# Side chains at the interface of a minibinder and a ParB-like protein

A phenylalanine on one of the target's strands offers its ring to both a helix and a strand of the starting binder. The target is a ParB N-terminal domain-containing protein from Bacillota, and the sequence may represent just one of its domains. Every structure described here is computed rather than measured, as is every gain, loss or tie in binding.

Target sequence: MLLNADIGGHQKVCSYSFVLAHEKDLLAHEQVDHGRVTELIAEITKDGVLKYPIIADKNSMVILDGHHRVRALTTLGCLFIPTYLVDYCDDNIIVTTWGDASEASRSGRKKLVEREPLREVTKDVVVMAALTGRLLPPKTSRHVWPWPYEERPVPINILKGLTSSITC

Starting minibinder, 81 residues: SEEELLEMLELAVKIAQVYFKRGWRVRGIEVNFRPEGRIVIEFAAERDGREVEVRIESRDGITLRFSSKESAEEFLRYLEE

Predicted structure:
């Protein structure tokens, strides 16, 4: 367990740590919207940094938030992904679907209010999607964290491999 | 400081790439913020059942440590290639 991350604030519940995760160790649980990836590549390139680390489970390395950022960084030739590792077993981390925000954040279980819901999204569903490679559609899961999700900008030039030198 | 952190991260990634180039597996680079404002960055590289731990610390400057003298000498040879 990494108890080394101290993201900010005066009284901290240090339930996450900061790493540069190797891109091949991260497991997606959701499909990406390729249009969003393209837009994000342009934004990251203009900024020169990734402003917000992604969030992944320390035990399984499943991406909990940041699928589009990971795809954008790997497309840009980055080997390492700035990542907050969390313990997904922490009951204070809530998963739900889009459209159930206010009530889902408290119960962790909620009926989908969308036109044709397939099933309720739980942590087990998220992890199994990643482990089996049967990814959920984009914007299926939504996580709520018990701490502020803070910036930690990392220049993408630090994250890139040496093999990208021809184009830079 | 933030500048020091970024300098250390850059060094860590460059070292990790030297190992990648030689077929080692490199696990994620961990960042540990210690009391007194010190920063410790660590990662492990593995190949053929061998493991090398690399540690970068901010203490009176930036220092680099390997898990053994043999591993340090091996890394220096990699730089000469």

That phenylalanine is target Phe80. The binder's first helix lies across it and across target Leu20, Pro155 and Ile158. The binder's first strand pairs with a target strand, through backbone hydrogen bonds from binder Ile29 to target Leu20 and from binder Val31 to target Phe18. All swaps are made in the binder, each time in the best design so far.

## Ile29Gln, Glu30Thr and Asn32Gly

The Ile29Gln, Glu30Thr, Asn32Gly mutant should bind the target far less avidly than the starting design. Ile29 normally rests against target Leu20 and Phe80 and Glu30 against target Val19, while Asn32 has no lasting partner. The variant has no reliable binding geometry. A polar glutamine in a greasy spot and a flexible glycine in a strand are both plausible causes. The swaps are dropped.

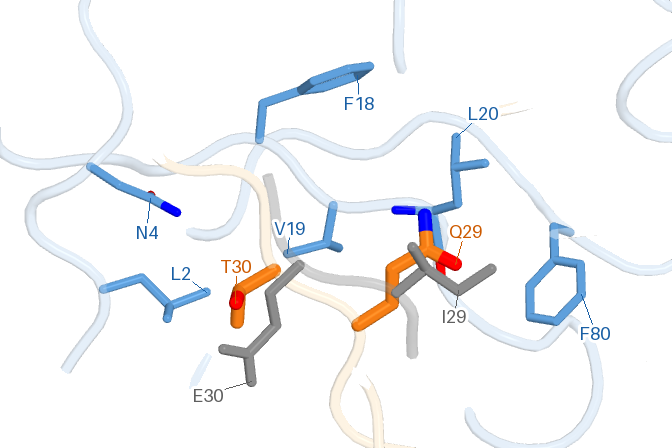
Ile29Gln and Glu30Thr near target Phe18, Val19, Leu20 and Phe80, with the variant laid onto the earlier pose; old side chains are gray, new ones orange and target residues blue. Only one of the repeated predictions is pictured each time, with dashes for its possible hydrogen bonds; some don't hold up in repeat predictions, and the text doesn't count them.

## Val13Leu, Gln17Met and Phe33Leu

Next to the starting design, the Val13Leu, Gln17Met, Phe33Leu variant is predicted to bind much worse. The original residues meet target Phe80, the Gly161–Leu162 loop and Arg152, respectively, and the variant cannot be placed with any certainty. Leucine may crowd Phe80, and methionine lacks glutamine's polar amide, but the effects cannot be separated. None is kept.

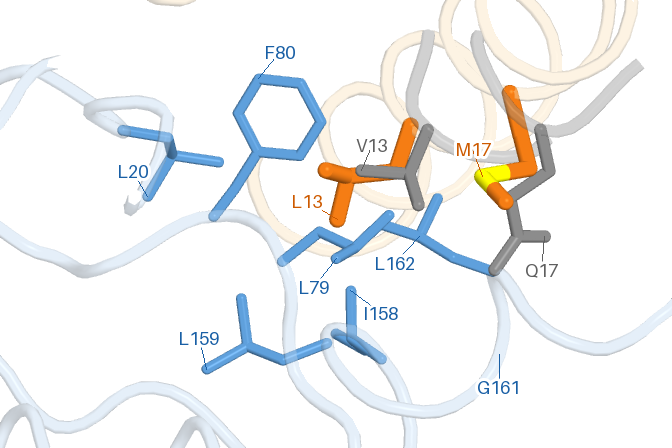
Val13Leu and Gln17Met beside target Leu79, Phe80, Gly161 and Leu162.

## Val31Ile, Asn32His and Phe33Ser

When introduced together, Val31Ile, Asn32His and Phe33Ser severely impair predicted binding. Ile31 touches target Phe18 and Val19 but lacks valine's backbone hydrogen bond to Phe18. Ser33 gives up the contact with target Arg152, and His32, like the asparagine, finds no regular partner. The binder also moves, so weakened strand pairing is a possible explanation. The starting design stands.

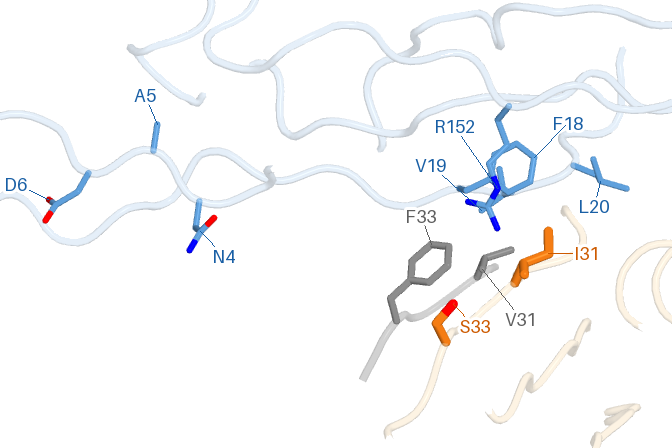
Val31Ile and Phe33Ser with target Phe18, Val19 and Arg152.

## Leu6Phe

The Leu6Phe variant's computed affinity seems about the same as that of the starting design. In the binder's helix, phenylalanine covers target Pro155 and Ile158 just as leucine does. The site apparently has room for a ring, but this one reaches nothing new. Leucine stays.

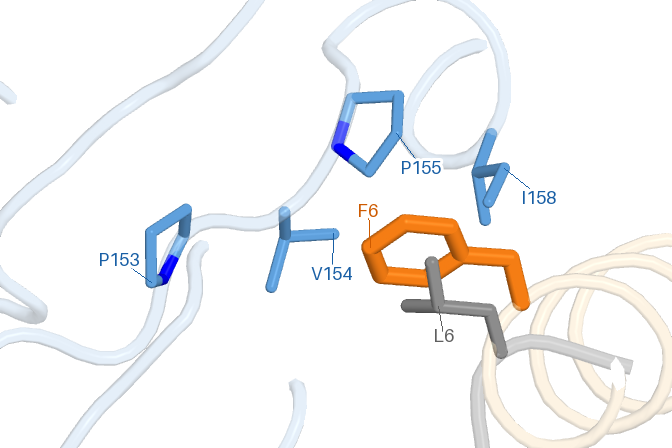
Leu6Phe beside target Pro153, Val154, Pro155 and Ile158.

## Phe33Tyr

For Phe33Tyr, the prediction is a looser binder than the starting design. Tyrosine keeps the strand's contact with target Arg152 and adds a hydrogen bond to it, while the binder settles differently. A hydroxyl must shed water to form such a bond, and the repositioning may cost more than the bond returns. The swap is dropped.

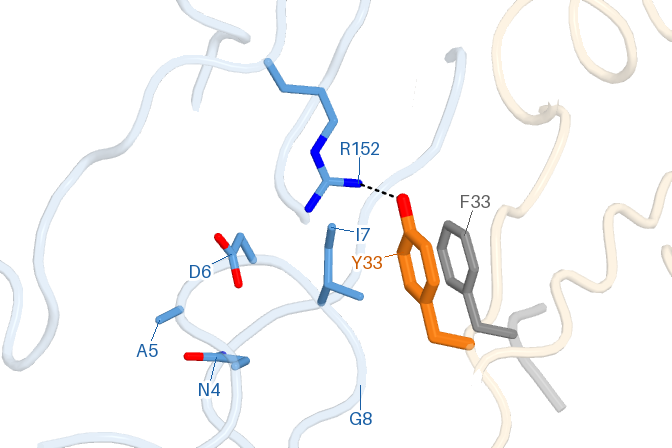
Phe33Tyr near target Asp6, Ile7 and Arg152.

## Glu30Asp

With Glu30Asp included, the binder is expected to underperform the starting design. The shorter acid still touches target Val19, but the binder changes position, and its Arg27 gains a backbone hydrogen bond to target His22. These contacts do not explain the loss. Glutamate stays.

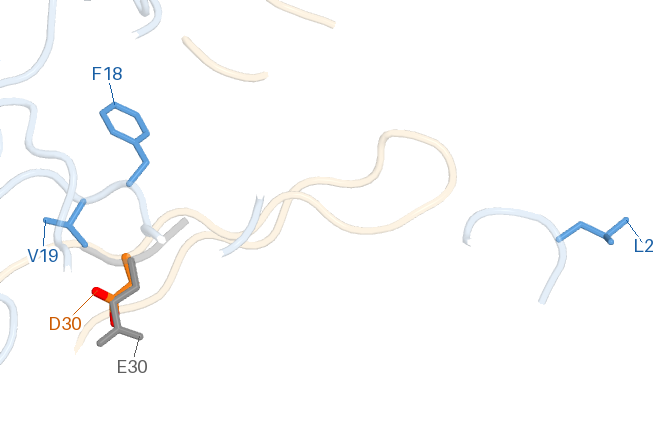
Glu30Asp next to target Leu2, Phe18 and Val19.

## Val31Trp

The Val31Trp mutant should bind far less avidly than the starting design. Valine sits against target Phe18 while the two backbones hydrogen-bond, whereas tryptophan leaves no dependable model of the complex. Paired strands need a close approach, and the large indole probably obstructs it. Valine stays.

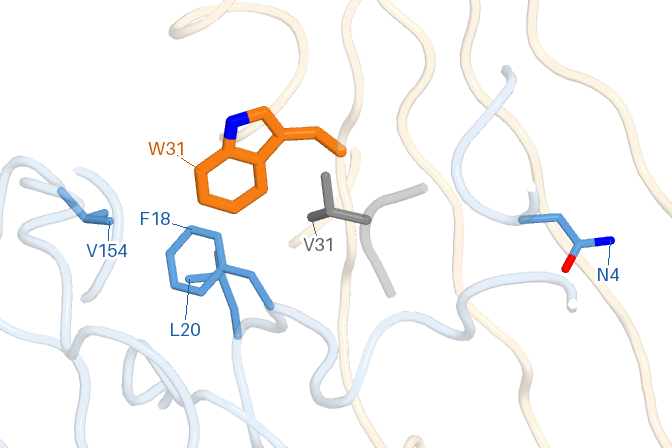
Val31Trp among target Phe18, Leu20 and Val154.

## Arg27Pro

Next to the starting design, the Arg27Pro variant is predicted to bind better. Arginine, in the loop before the binder's strand, only grazes target Asp25. Proline makes a backbone hydrogen bond to target His22, necessarily through its carbonyl, and binder Val26 now reaches target Phe80.

A backbone bond between these positions also appears with Glu30Asp, so it is not sufficient by itself. Proline's ring may hold the loop in a shape that suits the target. This becomes the best design so far.

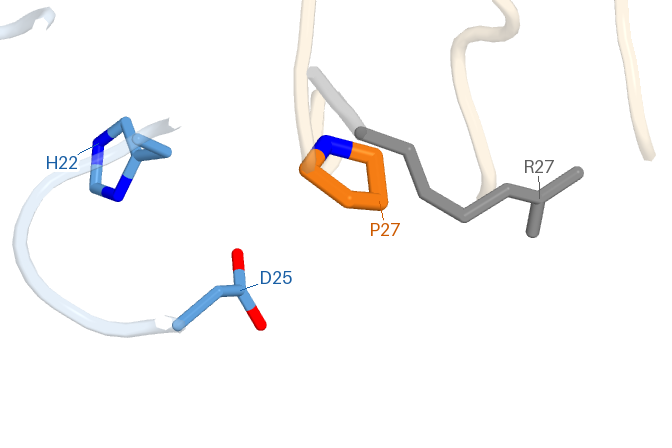
Arg27Pro beside target His22 and Asp25.

## Leu6Ile, Leu9Ala and Phe33Leu

Introducing Leu6Ile, Leu9Ala and Phe33Leu sharply impairs predicted binding relative to the best design so far. Leu6 had covered target Pro155 and Ile158, Leu9 target Leu20, and Phe33 target Arg152. Now no convincing arrangement emerges. Alanine could leave a cavity, and isoleucine suits a helix less well than leucine, though neither is tested alone. All are dropped.

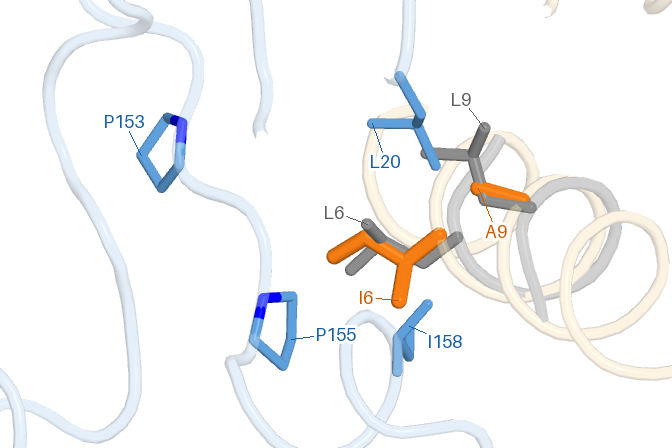
Leu6Ile and Leu9Ala near target Leu20, Pro155 and Ile158, with the variant laid onto the earlier pose.

## Gln17Tyr, Arg25Lys and Glu30Leu

The Gln17Tyr, Arg25Lys, Glu30Leu variant's modelled affinity appears lower than that of the best design so far. Gln17 had touched target Leu79 and Gly161 and hydrogen-bonded to the backbone of target Lys160; tyrosine meets target Ile166 instead. Lys25 fails to keep arginine's salt bridge with target Asp25, and Leu30 trades target Val19 for Ala5. Either lost polar interaction could matter. The swaps are not kept.

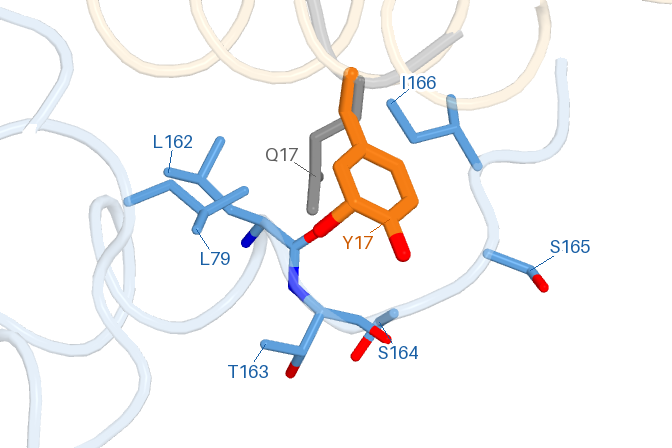
Gln17Tyr with target Leu79, Leu162 and Ile166, the old binder laid onto the new pose.

## Leu6Trp

Leu6Trp likely makes a tighter binder than the best design so far, according to the prediction. Tryptophan retains leucine's contacts with target Pro155 and Ile158, extends to Pro153 and hydrogen-bonds to that residue's backbone. Binder Leu9 also gains target Val154. Since phenylalanine made little difference here, the indole's greater reach or its NH donor probably matters more than being aromatic. Trp6 is carried forward with Pro27.

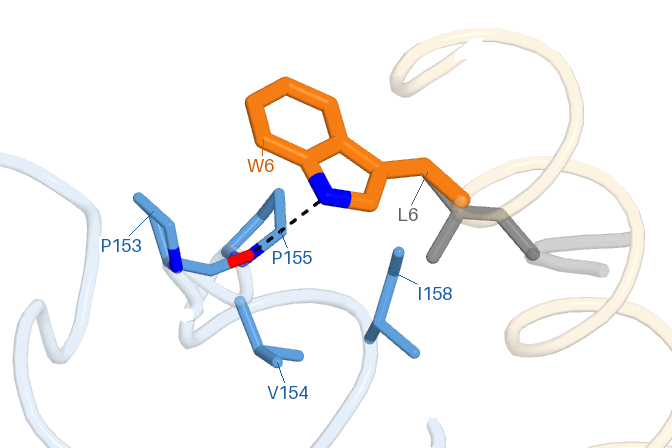
Leu6Trp against target Pro153, Val154, Pro155 and Ile158.

## Leu9Met, Phe20Ile and Gly28Tyr

As long as Leu9Met, Phe20Ile and Gly28Tyr are included together, the binder is expected to outbind the best design so far. Flexible Met9 adds target Phe18 and Ile158 to leucine's partners, Leu20 and Val154. Ile20 keeps phenylalanine's contacts with target His22 and Phe80. Where glycine hardly met the target, Tyr28 spreads over its Val19, Ala21, Met61 and Leu85.

Elsewhere, binder Lys14 reaches target Gly161 and Leu162, and binder Gln17 bonds to the Leu162 backbone. Trp6 lets go of target Pro153, hydrogen bond included, and Ile29 loses its side-chain contact with target Leu20. Broader hydrophobic burial plausibly outweighs these losses, though no single swap can be credited. All three are carried forward.

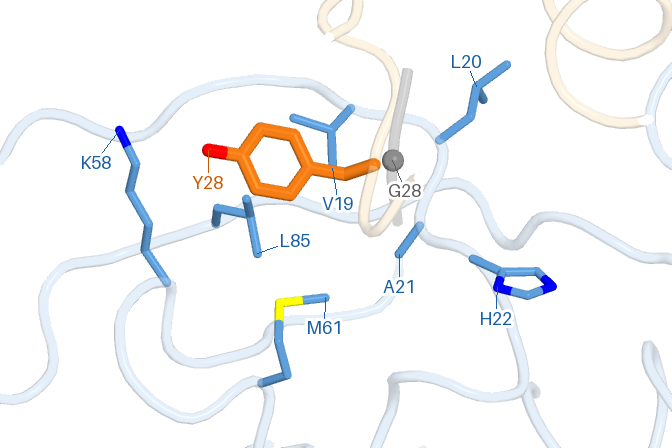
Gly28Tyr over target Val19, Ala21, Met61 and Leu85.

## Ala16Glu, Ile20Leu and Glu30Met

The Ala16Glu, Ile20Leu, Glu30Met mutant should bind far less avidly than the best design so far. Glu16 puts a charge against target Phe80, where alanine had offered a methyl group. Binder Leu20 keeps target His22 but loses Phe80, and Met30 leans on target Val19, which glutamate had only skimmed.

Trp6 regains its hydrogen bond and Gln17 moves from target Leu79 to Phe80, while Lys14 leaves target Gly161 and the Arg25 salt bridge breaks. Burying a carboxylate is a likely but unproven cause of the drop. Nothing is kept.

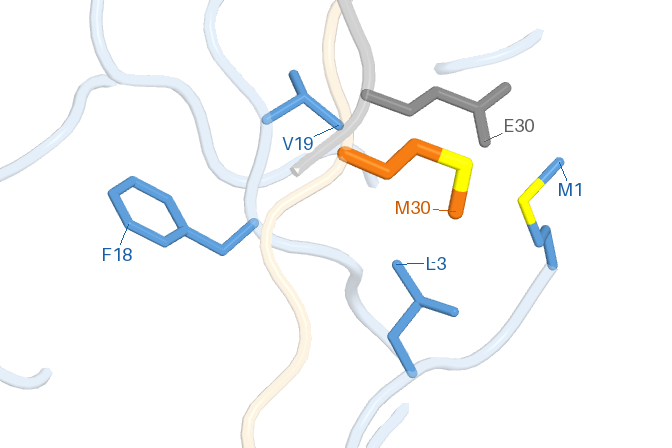
Glu30Met near target Leu3, Phe18 and Val19.

## Ile29Trp

Next to the best design so far, the Ile29Trp variant is predicted to bind much worse. Isoleucine touches target Phe80 while its backbone pairs with target Leu20. With tryptophan, the binder's placement becomes uncertain, as it did in the design containing Gln29. The position seems to need a side chain that is both compact and nonpolar. Isoleucine stays.

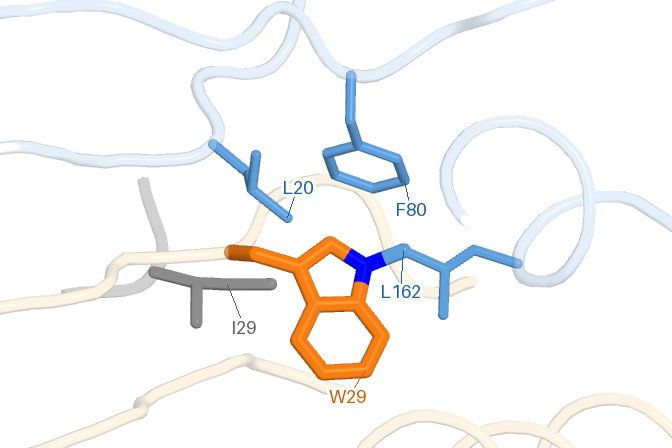
Ile29Trp among target Leu20, Phe80 and Leu162.

## Ile20Glu

When introduced into the best design so far, Ile20Glu has essentially no effect on predicted binding. Glutamate loses target Phe80 but stays against target His22 and hydrogen-bonds to it. Trp6 recovers its bond to target Pro153, while Lys14 leaves target Gly161 and Tyr28 leaves target Met61 and Leu85. Polar gains may roughly offset the lost packing. Isoleucine is retained.

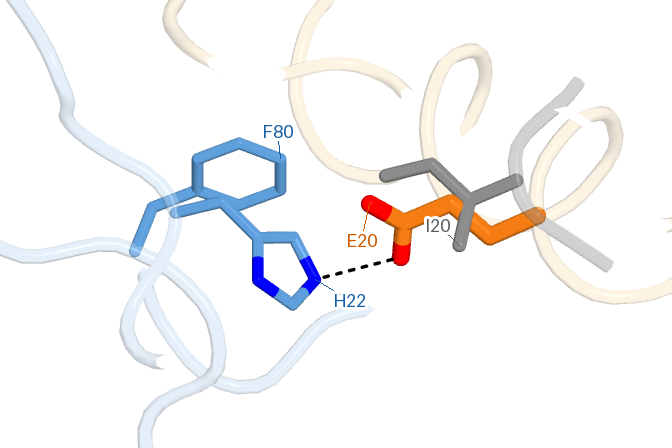
Ile20Glu beside target His22 and Phe80.

## Glu10Asp, Ile20Val and Phe33Gln

The Glu10Asp, Ile20Val, Phe33Gln variant's computed affinity seems to match that of the best design so far. Asp10 still meets target Ile158. Val20 loses target Phe80 and only brushes His22, while Gln33 loses target Phe18 and hardly reaches Arg152. Met9 slips off target Ile158 and Lys14 off Gly161, but the Trp6 hydrogen bond returns. The surrendered contacts may be peripheral ones. The swaps are not adopted.

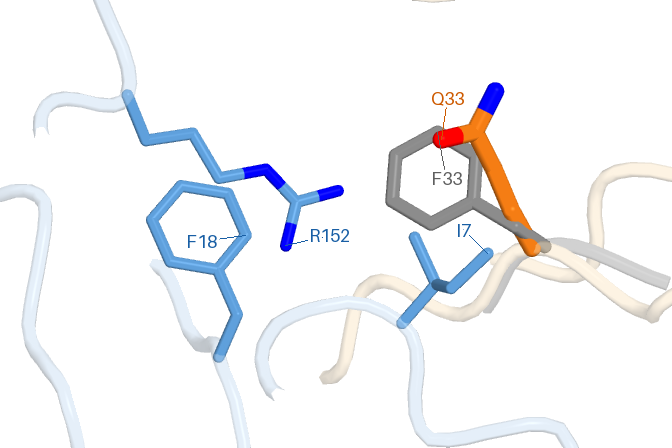
Phe33Gln near target Ile7, Phe18 and Arg152.

## Phe33Leu

Phe33Leu is predicted to leave the binder on par with the best design so far. Leucine gives up the ring's contact with target Phe18 and makes only a glancing one with Arg152, so the ring appears dispensable here. This points toward the other swaps in the earlier designs containing Leu33, although their backgrounds differ. Phenylalanine stays.

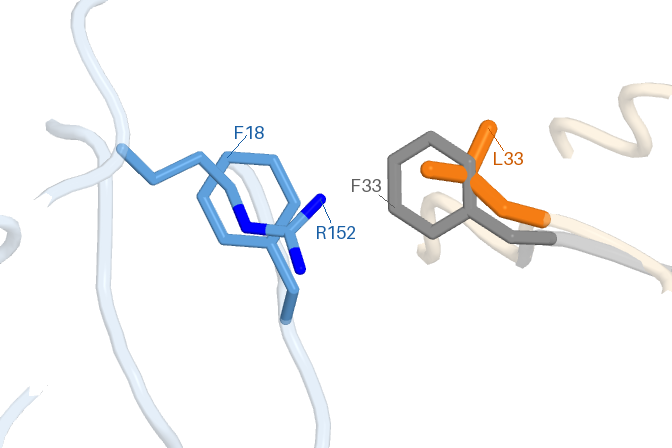
Phe33Leu with target Phe18 and Arg152.

## The resulting design

The best design overall carries Leu6Trp, Leu9Met, Phe20Ile, Arg27Pro and Gly28Tyr. It is predicted to bind far better than the starting design, with a confidently modelled interface.

Final sequence: SEEELWEMMELAVKIAQVYIKRGWRVPYIEVNFRPEGRIVIEFAAERDGREVEVRIESRDGITLRFSSKESAEEFLRYLEE

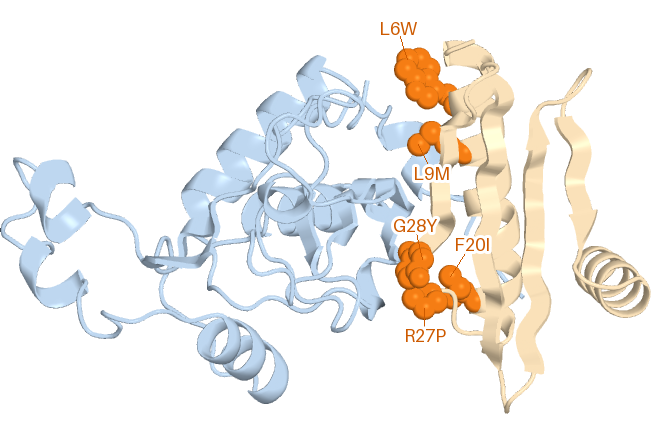
The whole final complex, with the target pale blue, the binder pale orange and the side chains that differ from the start as orange spheres.

## What this target wants from a binder

The predictions favor a binder strand paired with the target's Phe18–His22 stretch. Compact, nonpolar Ile29 and Val31 suit that pairing, and Pro27 suits the loop leading into it. Tyr28 covers the neighbouring hydrophobic patch, though its benefit is seen only together with Met9 and Ile20.

On the binder's helix, the predictions favor tryptophan at position 6, over target Pro155 and Ile158, and a long nonpolar side chain at position 9. The best design keeps small Val13 and Ala16 against target Phe80, Gln17 bonded to the target's backbone, and Arg25 paired with target Asp25. Binder positions 20 and 33 are more forgiving.

The predictions disfavor tryptophan at binder position 29 or 31, aspartate at 30 and tyrosine at 33. Less certainly, they argue against glutamine at 29, alanine at 9 and a charge at 16. An added hydrogen bond alone is a poor guide, since several designs gain one without any predicted improvement in binding.